Scientist: The target is chitin oligosaccharide deacetylase, with this sequence: MYICQDRLMRKYVNEMDVDDAMALRMIYYYPEWESGKAYTAENDCQVGYKVVRGGKLWKLRQEHTSQDDWAPGSTGTESLWEEICEQHDGTKYDAIPYNGNMALENGKYYTQDGVLYLCNRDTGNPVYHPLSALVGLYVEVVE

The starting binder is an antibody Fv: VH: EVQLVQSGAEVKKPGASVKVSCKASGFDFDDSDSHWVRQRPGQGLEWIGWILIDSGFTMFDPKFQGKARITVDASISTAYLELSRLRSDDTAVYYCSRKSLEYWGQGTLVTVSS VL: AVVMTQTPLSLPVTLGQPASISCKSSQSLEDGFGENALNWFQQRPGQSPKRLIYLASKRSSGVPDRFSGSGSGTDFTLKISRVEAEDLGVYYCWQRGSDSSTFGQGTKLEIK

Folding the sequences together gives this model.
């Protein structure tokens, strides 16, 4: 068992200079968010410090001491924590994964269930149907 | 024990400014948020804005943007609300509050009249 | 901006009986984790507000268990299981928003 190496990685992961993509691949090593913790430079938690909450990775935007109701992702904590998400530019070779509840933009490529789609009409509002059901309305299958 | 003690009542003329203080004791002044809330006579509560004391980050309700200013002086554990260009409808009790509105000061009556 | 609408605005009650206050938001308050940044406050006559409930359902320290909060999304309820004389006052809901935070207009609890 690699318990000692895991402890060392978790101890130092927030000192590593990594980009968001690498940080997401290393998500297992980042600490869970803690209520009552001082997320301040004085407590070795400078802006950009990363925590896990709800299986997602968050980076510190403003120094503060956390509270029970300030978990990352809670409404109104956007000034405290920024979610680190996979970035996709929506090109044919870097298509956006579609999981429903997402507005589609004309000219962007999307993937669902191993199939590539091109959006040819803005939805304006989020849609939740499978992309296969939106063929001929907002998207076309890319061969 | 946590205490928030506010400065005394103020009487102002329209167009003036006022600065209300809120002195905290019983917890680390730098550990939390500081909010200001007003209550006009016979009316409900209105959130004005807040400051994150550690970072100095502020946010205001749009109604108070440009009218209210929130500052802190950590050396005396005191937060301040400054209101400018007072009008008669700014007559209210102004409350300070801390830690997601868990702790409240006693309120400060600001009266704006000709 | 998020609008918080409370009903009723005035609630006459009999001591020892339950009371229920509704708060509705113009937008969903639920985050991606099922939490709702919605608080309830009590203001007794002549006193500062006191926080009763945070995150829709969690009681603040020292709040009696006869107070409970429930709801999610746009619909929230504060319940008092058995009204006591000391519960007289005005009750407010409050939402923490991304750009601002807003109170409901208040519900006056009256004993009668």
């Amino acid at each position: 068992m690699y318990i000692c190496q895991d402890r060392l990685m978790r101890k130092y992961v927030n000192e590593m200079d990594v980009d968001d993509a690498m940080a997401l691949r290393m998500i297992y090593y980042y600490p869970e968010w803690e209520s009552g913790k001082a997320y301040t430079a004085e407590n070795d938690c400078q802006v950009g410090y990363k925590v896990v909450r709800g299986g997602k990775l968050w980076k510190l935007r403003q120094e503060h001491t956390s509270q029970d109701d300030w978990a990352p992702g809670s409404t109104g904590t956007e000034s405290l924590w920024e979610e680190i998400c996979e970035q996709h530019d929506g090109t044919k070779y870097d298509a956006i994964p579609y999981n429903g509840n997402m507005a589609l933009e004309n000219g962007k490529y999307y993937t669902q269930d191993g199939v590539l789609y091109l959006c040819n009409r803005d939805t304006g509002n989020p849609v939740y149907h499978p992309l296969s059901a939106l063929v001929g309305l907002y998207v076309e299958v890319v061969e | 024990e946590v205490q928030l003690v506010q400065s005394g009542a103020e009487v102002k003329k329209p167009g003036a400014s006022v600065k209300v203080s809120c002195k905290a004791s019983g917890f680390d002044f730098d550990d939390s948020d500081s909010h200001w809330v007003r209550q006009r006579p016979g009316q409900g509560l209105e959130w004005i804005g807040w400051i994150l004391i550690d970072s100095g980050f502020t946010m205001f309700d749009p109604k108070f943007q440009g009218k209210a200013r929130i500052t802190v002086d950590a050396s005396i554990s005191t937060a301040y609300l400054e209101l400018s260009r007072l009008r008669s409808d700014d007559t209210a009790v102004y409350y300070c509050s801390r830690k997601s509105l868990e702790y409240w000061g006693q309120g400060t009556l600001v009266t704006v009249s000709s | 901006a998020v609008v918080m609408t409370q009903t009723p605005l005035s609630l006459p009650v009999t001591l020892g009986q339950p009371a229920s206050i509704s708060c509705k938001s113009s937008q969903s308050l639920e985050d991606g984790f099922g939490e709702n940044a919605l608080n309830w406050f009590q203001q007794r006559p002549g006193q500062s507000p006191k926080r009763l409930i945070y995150l829709a359902s969690k009681r603040s320290s020292g709040v009696p268990d006869r107070f409970s909060g429930s709801g999610s999304g746009t619909d929230f309820t504060l319940k008092i299981s058995r009204v006591e004389a000391e519960d007289l006052g005005v009750y407010y809901c409050w939402q923490r928003g991304s750009d601002s935070s807003t109170f409901g207009q208040g519900t006056k609890l009256e004993i009668k």

Where does it sit?

Colleague: Mostly on target loops, at T40, G54 and much of Q62 to L80, with R53, K56 and W58 on strands. VH gathers around target W70 and Q62, while VL covers target R53, D69 and G73 to E78. Numbering is sequential along each chain. The structures and binding changes are all predictions, not measurements.

Scientist: Is the VH S100V variant, in CDR-H3, a stronger binder?

Colleague: No, it's predicted to be far weaker. Serine hydrogen-bonds to target D69 and W70. Valine yields no reliable pose, perhaps because it puts a branched hydrocarbon where a hydroxyl is needed.

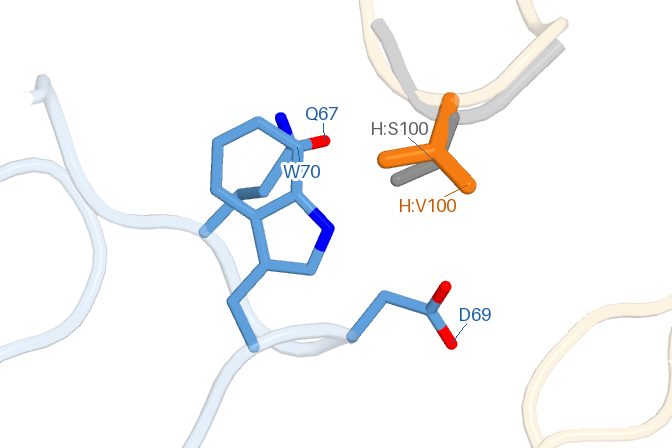
VH S100V beside target Q67, D69 and W70, with the old side chain gray, the new one orange and target residues blue. Throughout, dashed lines are the polar contacts of just the one model drawn; only those that persist from model to model count as bonds in the text.

Scientist: Gain, loss or no change from VL L55H, in CDR-L2?

Colleague: A large predicted loss. Leucine rests against target D69. With histidine the docking becomes uncertain, so a rigid polar ring may fit poorly there.

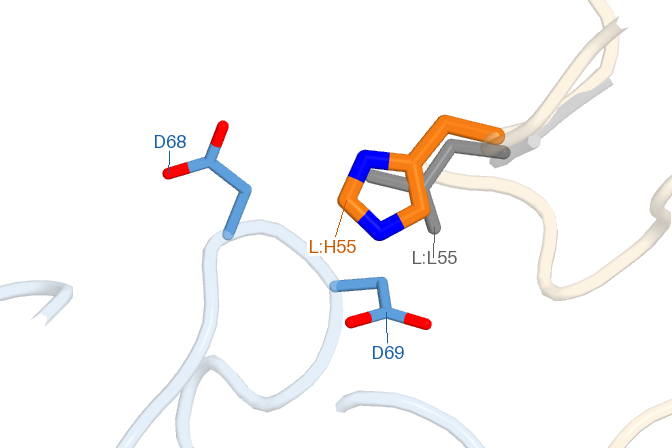
VL L55H, laid onto the earlier design's pose, with target D68 and D69.

Scientist: Which better describes VH S55I, in CDR-H2: stronger than the running best, or weaker?

Colleague: Much weaker, by prediction. Serine only brushes target Q62 and E63, yet isoleucine leaves no convincing complex. There may be little room for a greasy side chain.

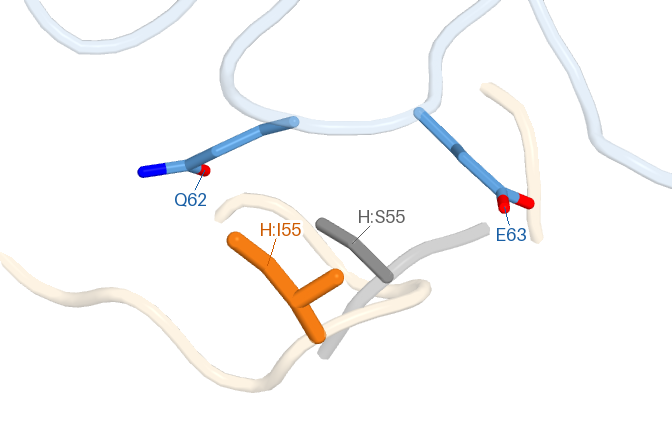
VH S55I near target Q62 and E63.

Scientist: Does VL A37D, in CDR-L1, make a stronger binder?

Colleague: No, the expected binding is far weaker. Alanine grazes target T75, and the variant cannot be placed reliably. Burying a charge could be the cost.

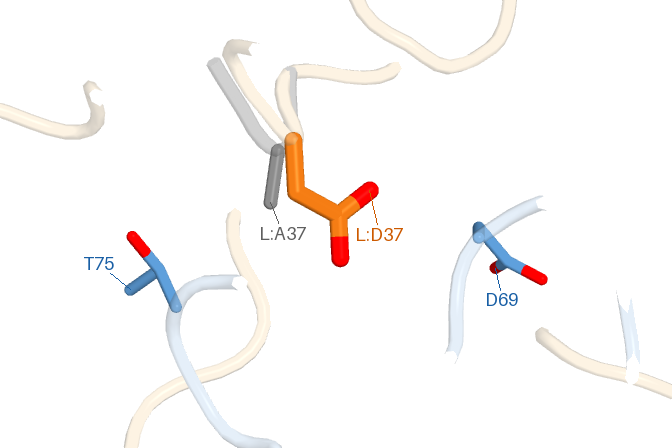
VL A37D with target D69 and T75.

Scientist: Gain or loss from VH D33V, in CDR-H1?

Colleague: A large computed loss. Aspartate hydrogen-bonds to target Q67 and lies against W70. Valine's side chain cannot make that bond, which may be why no clear pose emerges. The starting design remains the running best.

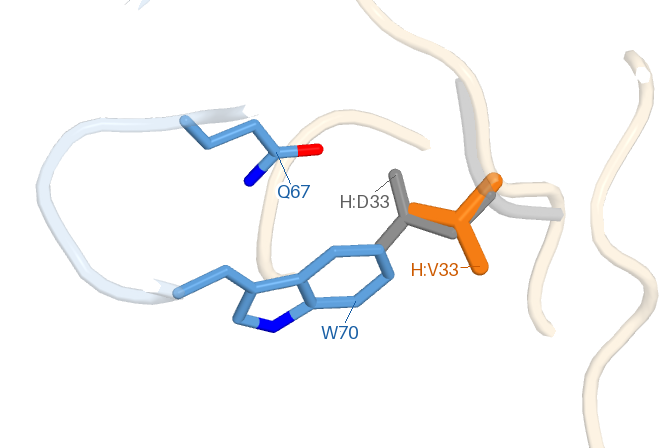
VH D33V beside target Q67 and W70.

Scientist: Is VL L29R, in CDR-L1, stronger or weaker than that?

Colleague: Stronger in the prediction, so it becomes the running best. Leucine scarcely reaches target T75, whereas arginine forms a backbone hydrogen bond with it, and VL A37 now packs there too. The loop may sit better, although VH D33 loses its bond to target Q67 and VL F33 its contact with target G73.

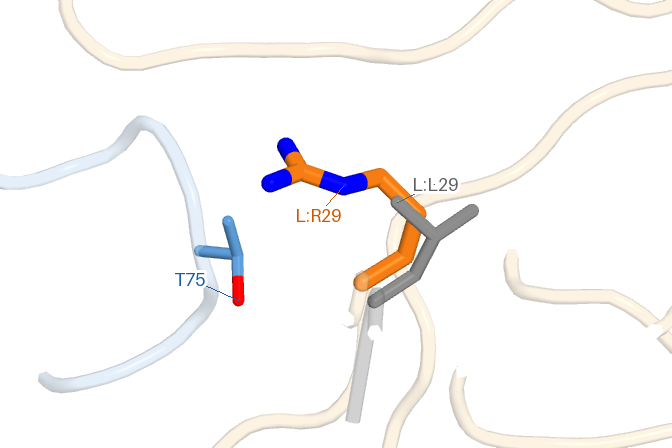
VL L29R next to target T75.

Scientist: Is the VH F57N variant, in CDR-H2, a stronger binder?

Colleague: No, it's modelled as far weaker, with no dependable pose. The phenyl ring lies against target Q62 and S79, and this design seems to need that packing.

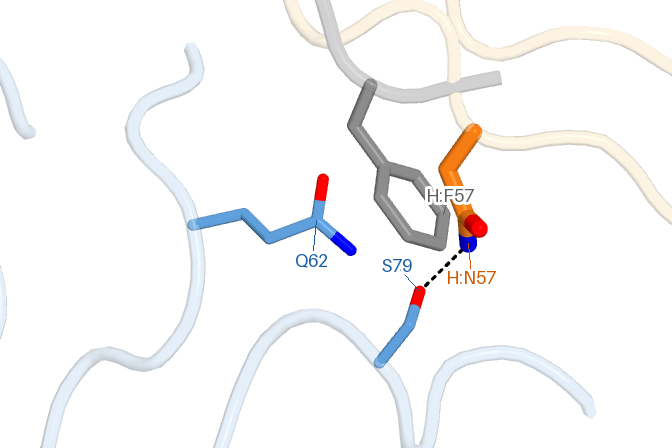
VH F57N with target Q62 and S79.

Scientist: Gain, loss or no change from VL S98T, in CDR-L3?

Colleague: Essentially no predicted change. Threonine keeps serine's hydrogen bond to target E78 and adds packing against it, suggesting the shared hydroxyl is what matters. Serine stays.

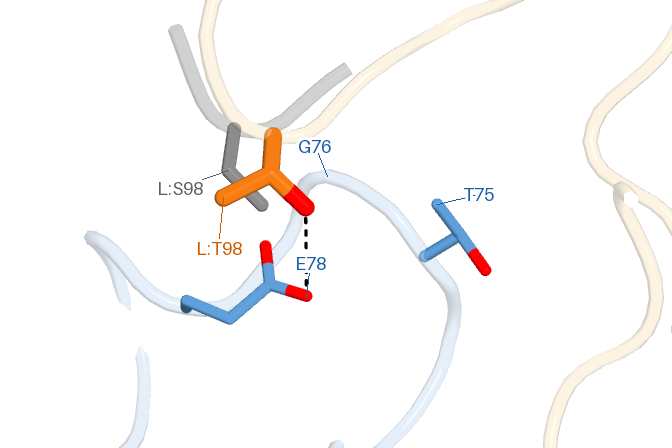
VL S98T near target T75, G76 and E78.

Scientist: Which describes VH D31G, in CDR-H1: stronger or weaker?

Colleague: Stronger, as computed, and it is kept. This aspartate touches target T65 in the starting design but has no steady partner in the running best. Neither does glycine, so the contacts don't explain the gain.

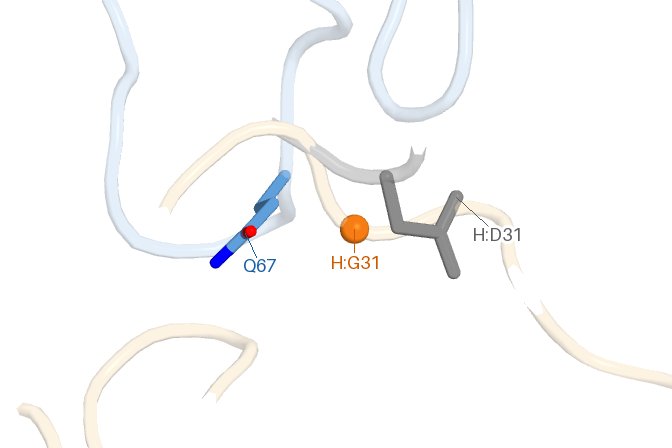
VH D31G with target Q67.

Scientist: Is VL D31G, in CDR-L1, a stronger binder?

Colleague: Yes, it's predicted to be stronger and carries forward. Aspartate's salt bridge to target R53 and packing against S74 give way to a backbone hydrogen bond with T75, while VL G32 bonds backbone to backbone with target G73. Glycine's flexibility plausibly lets the loops fit together. Meanwhile VL E35 loses its bond to target S74, and VL S98 goes from bonding with target E78 to packing against it.

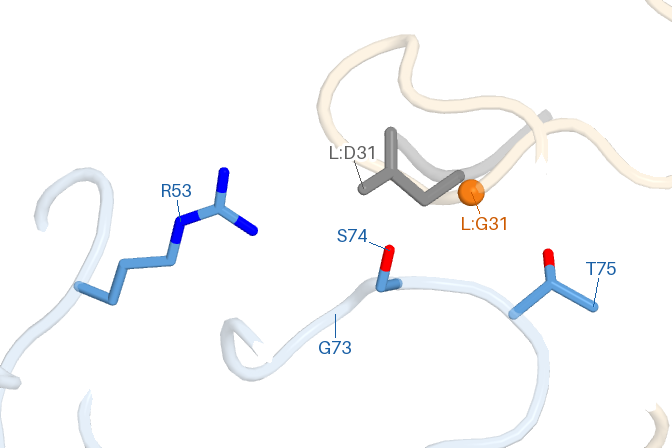
VL D31G among target R53, G73, S74 and T75.

Scientist: Gain, loss or no change from combining VH F57N, VL L55M and the framework replacement VL Y54H?

Colleague: A predicted gain, and all three join the running best. VH N57 trades the ring's packing for a hydrogen bond to target Q62. VL Y54 by now only skims target D68 and D69, whereas histidine bonds to D69 and packs against it. VL M55 keeps leucine's contact with that aspartate. Elsewhere, VH D33 regains target Q67, and VH S55 switches its bond from the target's E63 backbone to Q62. VH L52 loses target L80, and VH S100 its bond to target D69.

Scientist: Which replacement deserves the credit?

Colleague: No variant separates them in this background. VH F57N alone fares badly in an earlier design, so its effect appears to depend on context.

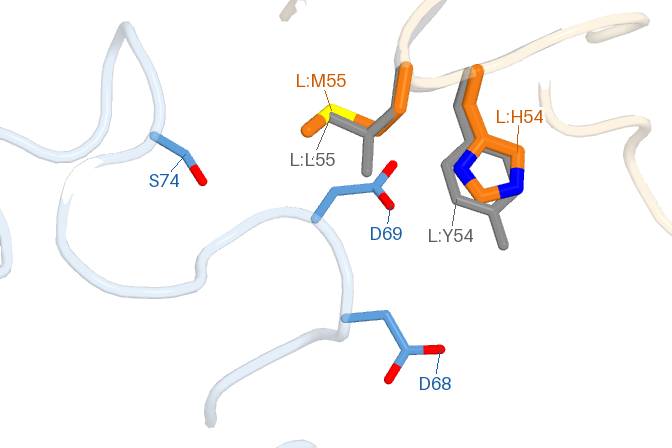
VL L55M and Y54H with target D68, D69 and S74.

Scientist: Is VH L52Q, in CDR-H2, stronger than the running best, or weaker?

Colleague: Weaker, by prediction. Leucine packs against target Q62 and W70. Glutamine keeps W70 but exchanges Q62 for H64, while VH N57 adds packing on target Q62. A nonpolar side chain probably suits the tryptophan's neighbourhood better.

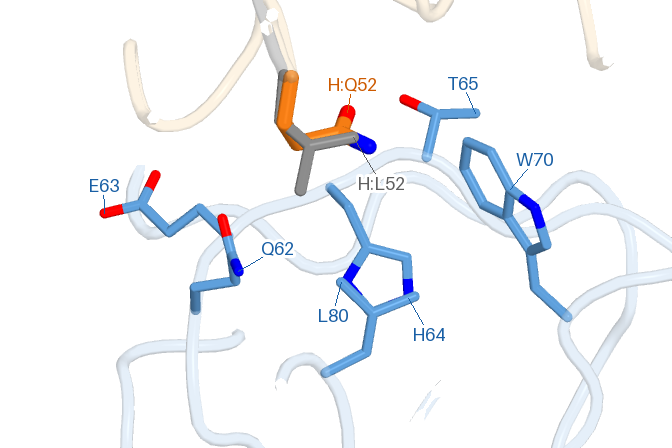
VH L52Q amid target Q62, E63, H64, T65, W70 and L80.

Scientist: Does VL S98Y bind more strongly?

Colleague: No, it's expected to bind far more weakly. In the running best, serine again hydrogen-bonds to target E78. Tyrosine merely leans on it, perhaps because its hydroxyl sits too far out. A new contact between VH K99 and target Q67 doesn't compensate.

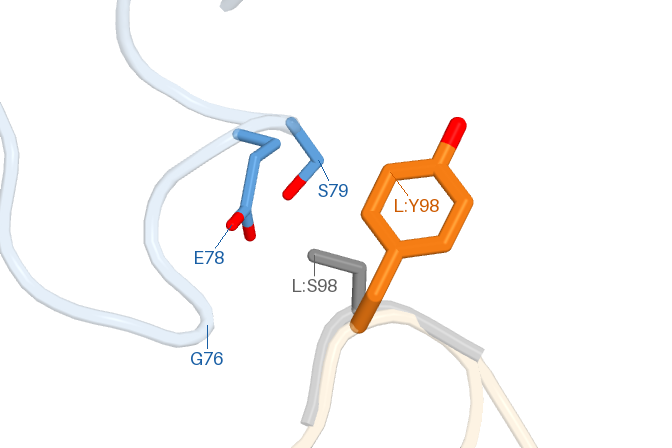
VL S98Y beside target G76, E78 and S79.

Scientist: Gain, loss or no change from VL R29T?

Colleague: A computed loss. The backbone bond to target T75 survives, but VL A37 no longer packs there. Arginine may therefore help position the loop in a way that neither leucine nor threonine does.

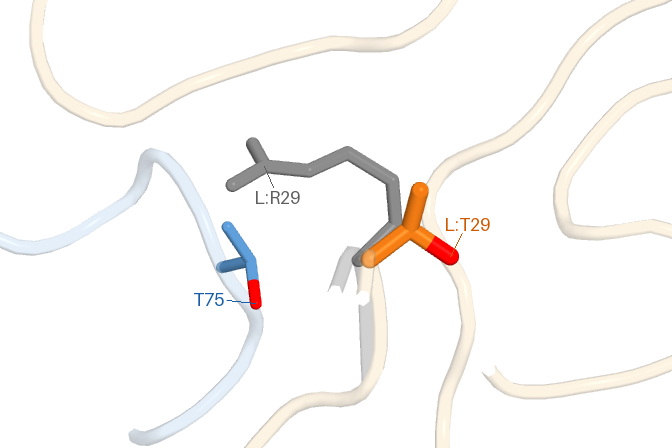
VL R29T next to target T75.

Scientist: Which better describes VH S55L: stronger or weaker?

Colleague: Far weaker in the prediction. Serine now hydrogen-bonds to target Q62 and touches E63, while leucine gives no trustworthy pose. As with isoleucine, hydrophobic bulk seems ill suited to this polar spot.

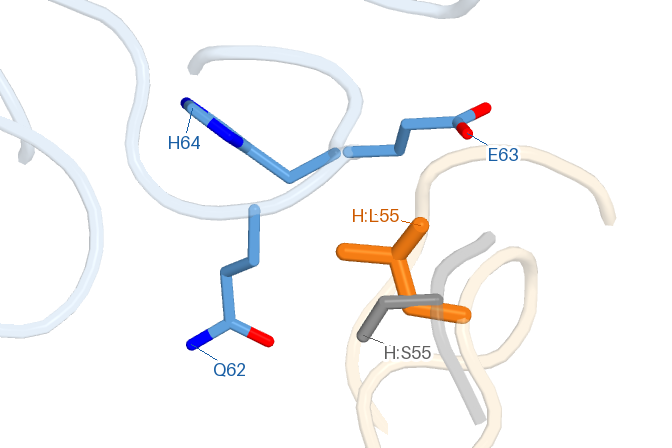
VH S55L, laid onto the earlier design's pose, with target Q62, E63 and H64.

Scientist: Which design is best overall?

Colleague: The one carrying VH D31G and F57N with VL L29R, D31G, Y54H and L55M. It is predicted to bind far better than the start, with a confidently modelled interface. Its sequence is: VH: EVQLVQSGAEVKKPGASVKVSCKASGFDFDGSDSHWVRQRPGQGLEWIGWILIDSGNTMFDPKFQGKARITVDASISTAYLELSRLRSDDTAVYYCSRKSLEYWGQGTLVTVSS VL: AVVMTQTPLSLPVTLGQPASISCKSSQSREGGFGENALNWFQQRPGQSPKRLIHMASKRSSGVPDRFSGSGSGTDFTLKISRVEAEDLGVYYCWQRGSDSSTFGQGTKLEIK

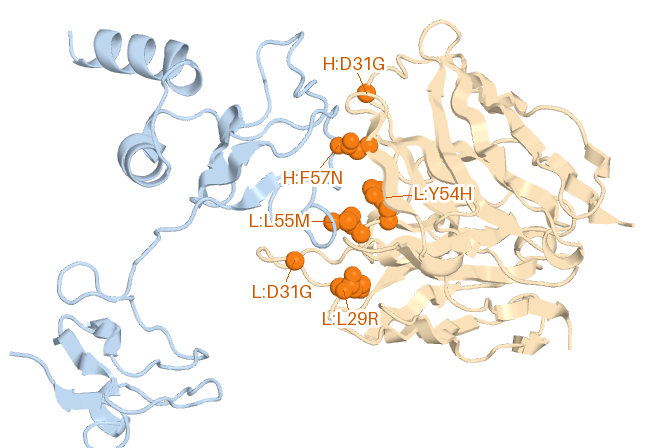
The final complex, with the target pale blue, the binder pale orange and side chains that differ from the start as orange spheres.

Scientist: So what does this target want from a binder?

Colleague: Around target W70 and Q67, the predictions favor nonpolar packing from VH W50 and L52, flanked by short hydrogen-bonding side chains at VH D33 and S100. Target Q62 to T65 takes polar partners in VH D54, S55 and N57. Target D69 meets VL H54, M55 and R96, though the first two, like VH N57, are supported only as part of their combination.

The predictions also favor a CDR-L1 that meets target G73 and T75 through its backbone, with arginine at VL 29, glycine at VL 31 and a small alanine at VL 37. VL F33 covers target R53 and W58, VL E35 supplies a salt bridge to that arginine, and a small hydroxyl side chain at VL 98 suits target E78.

They disfavor hydrophobic replacements at VH 33, 55 and 100, glutamine at VH 52, aspartate at VL 37, tyrosine at VL 98 and, at least as single changes, VL L55H and VH F57N.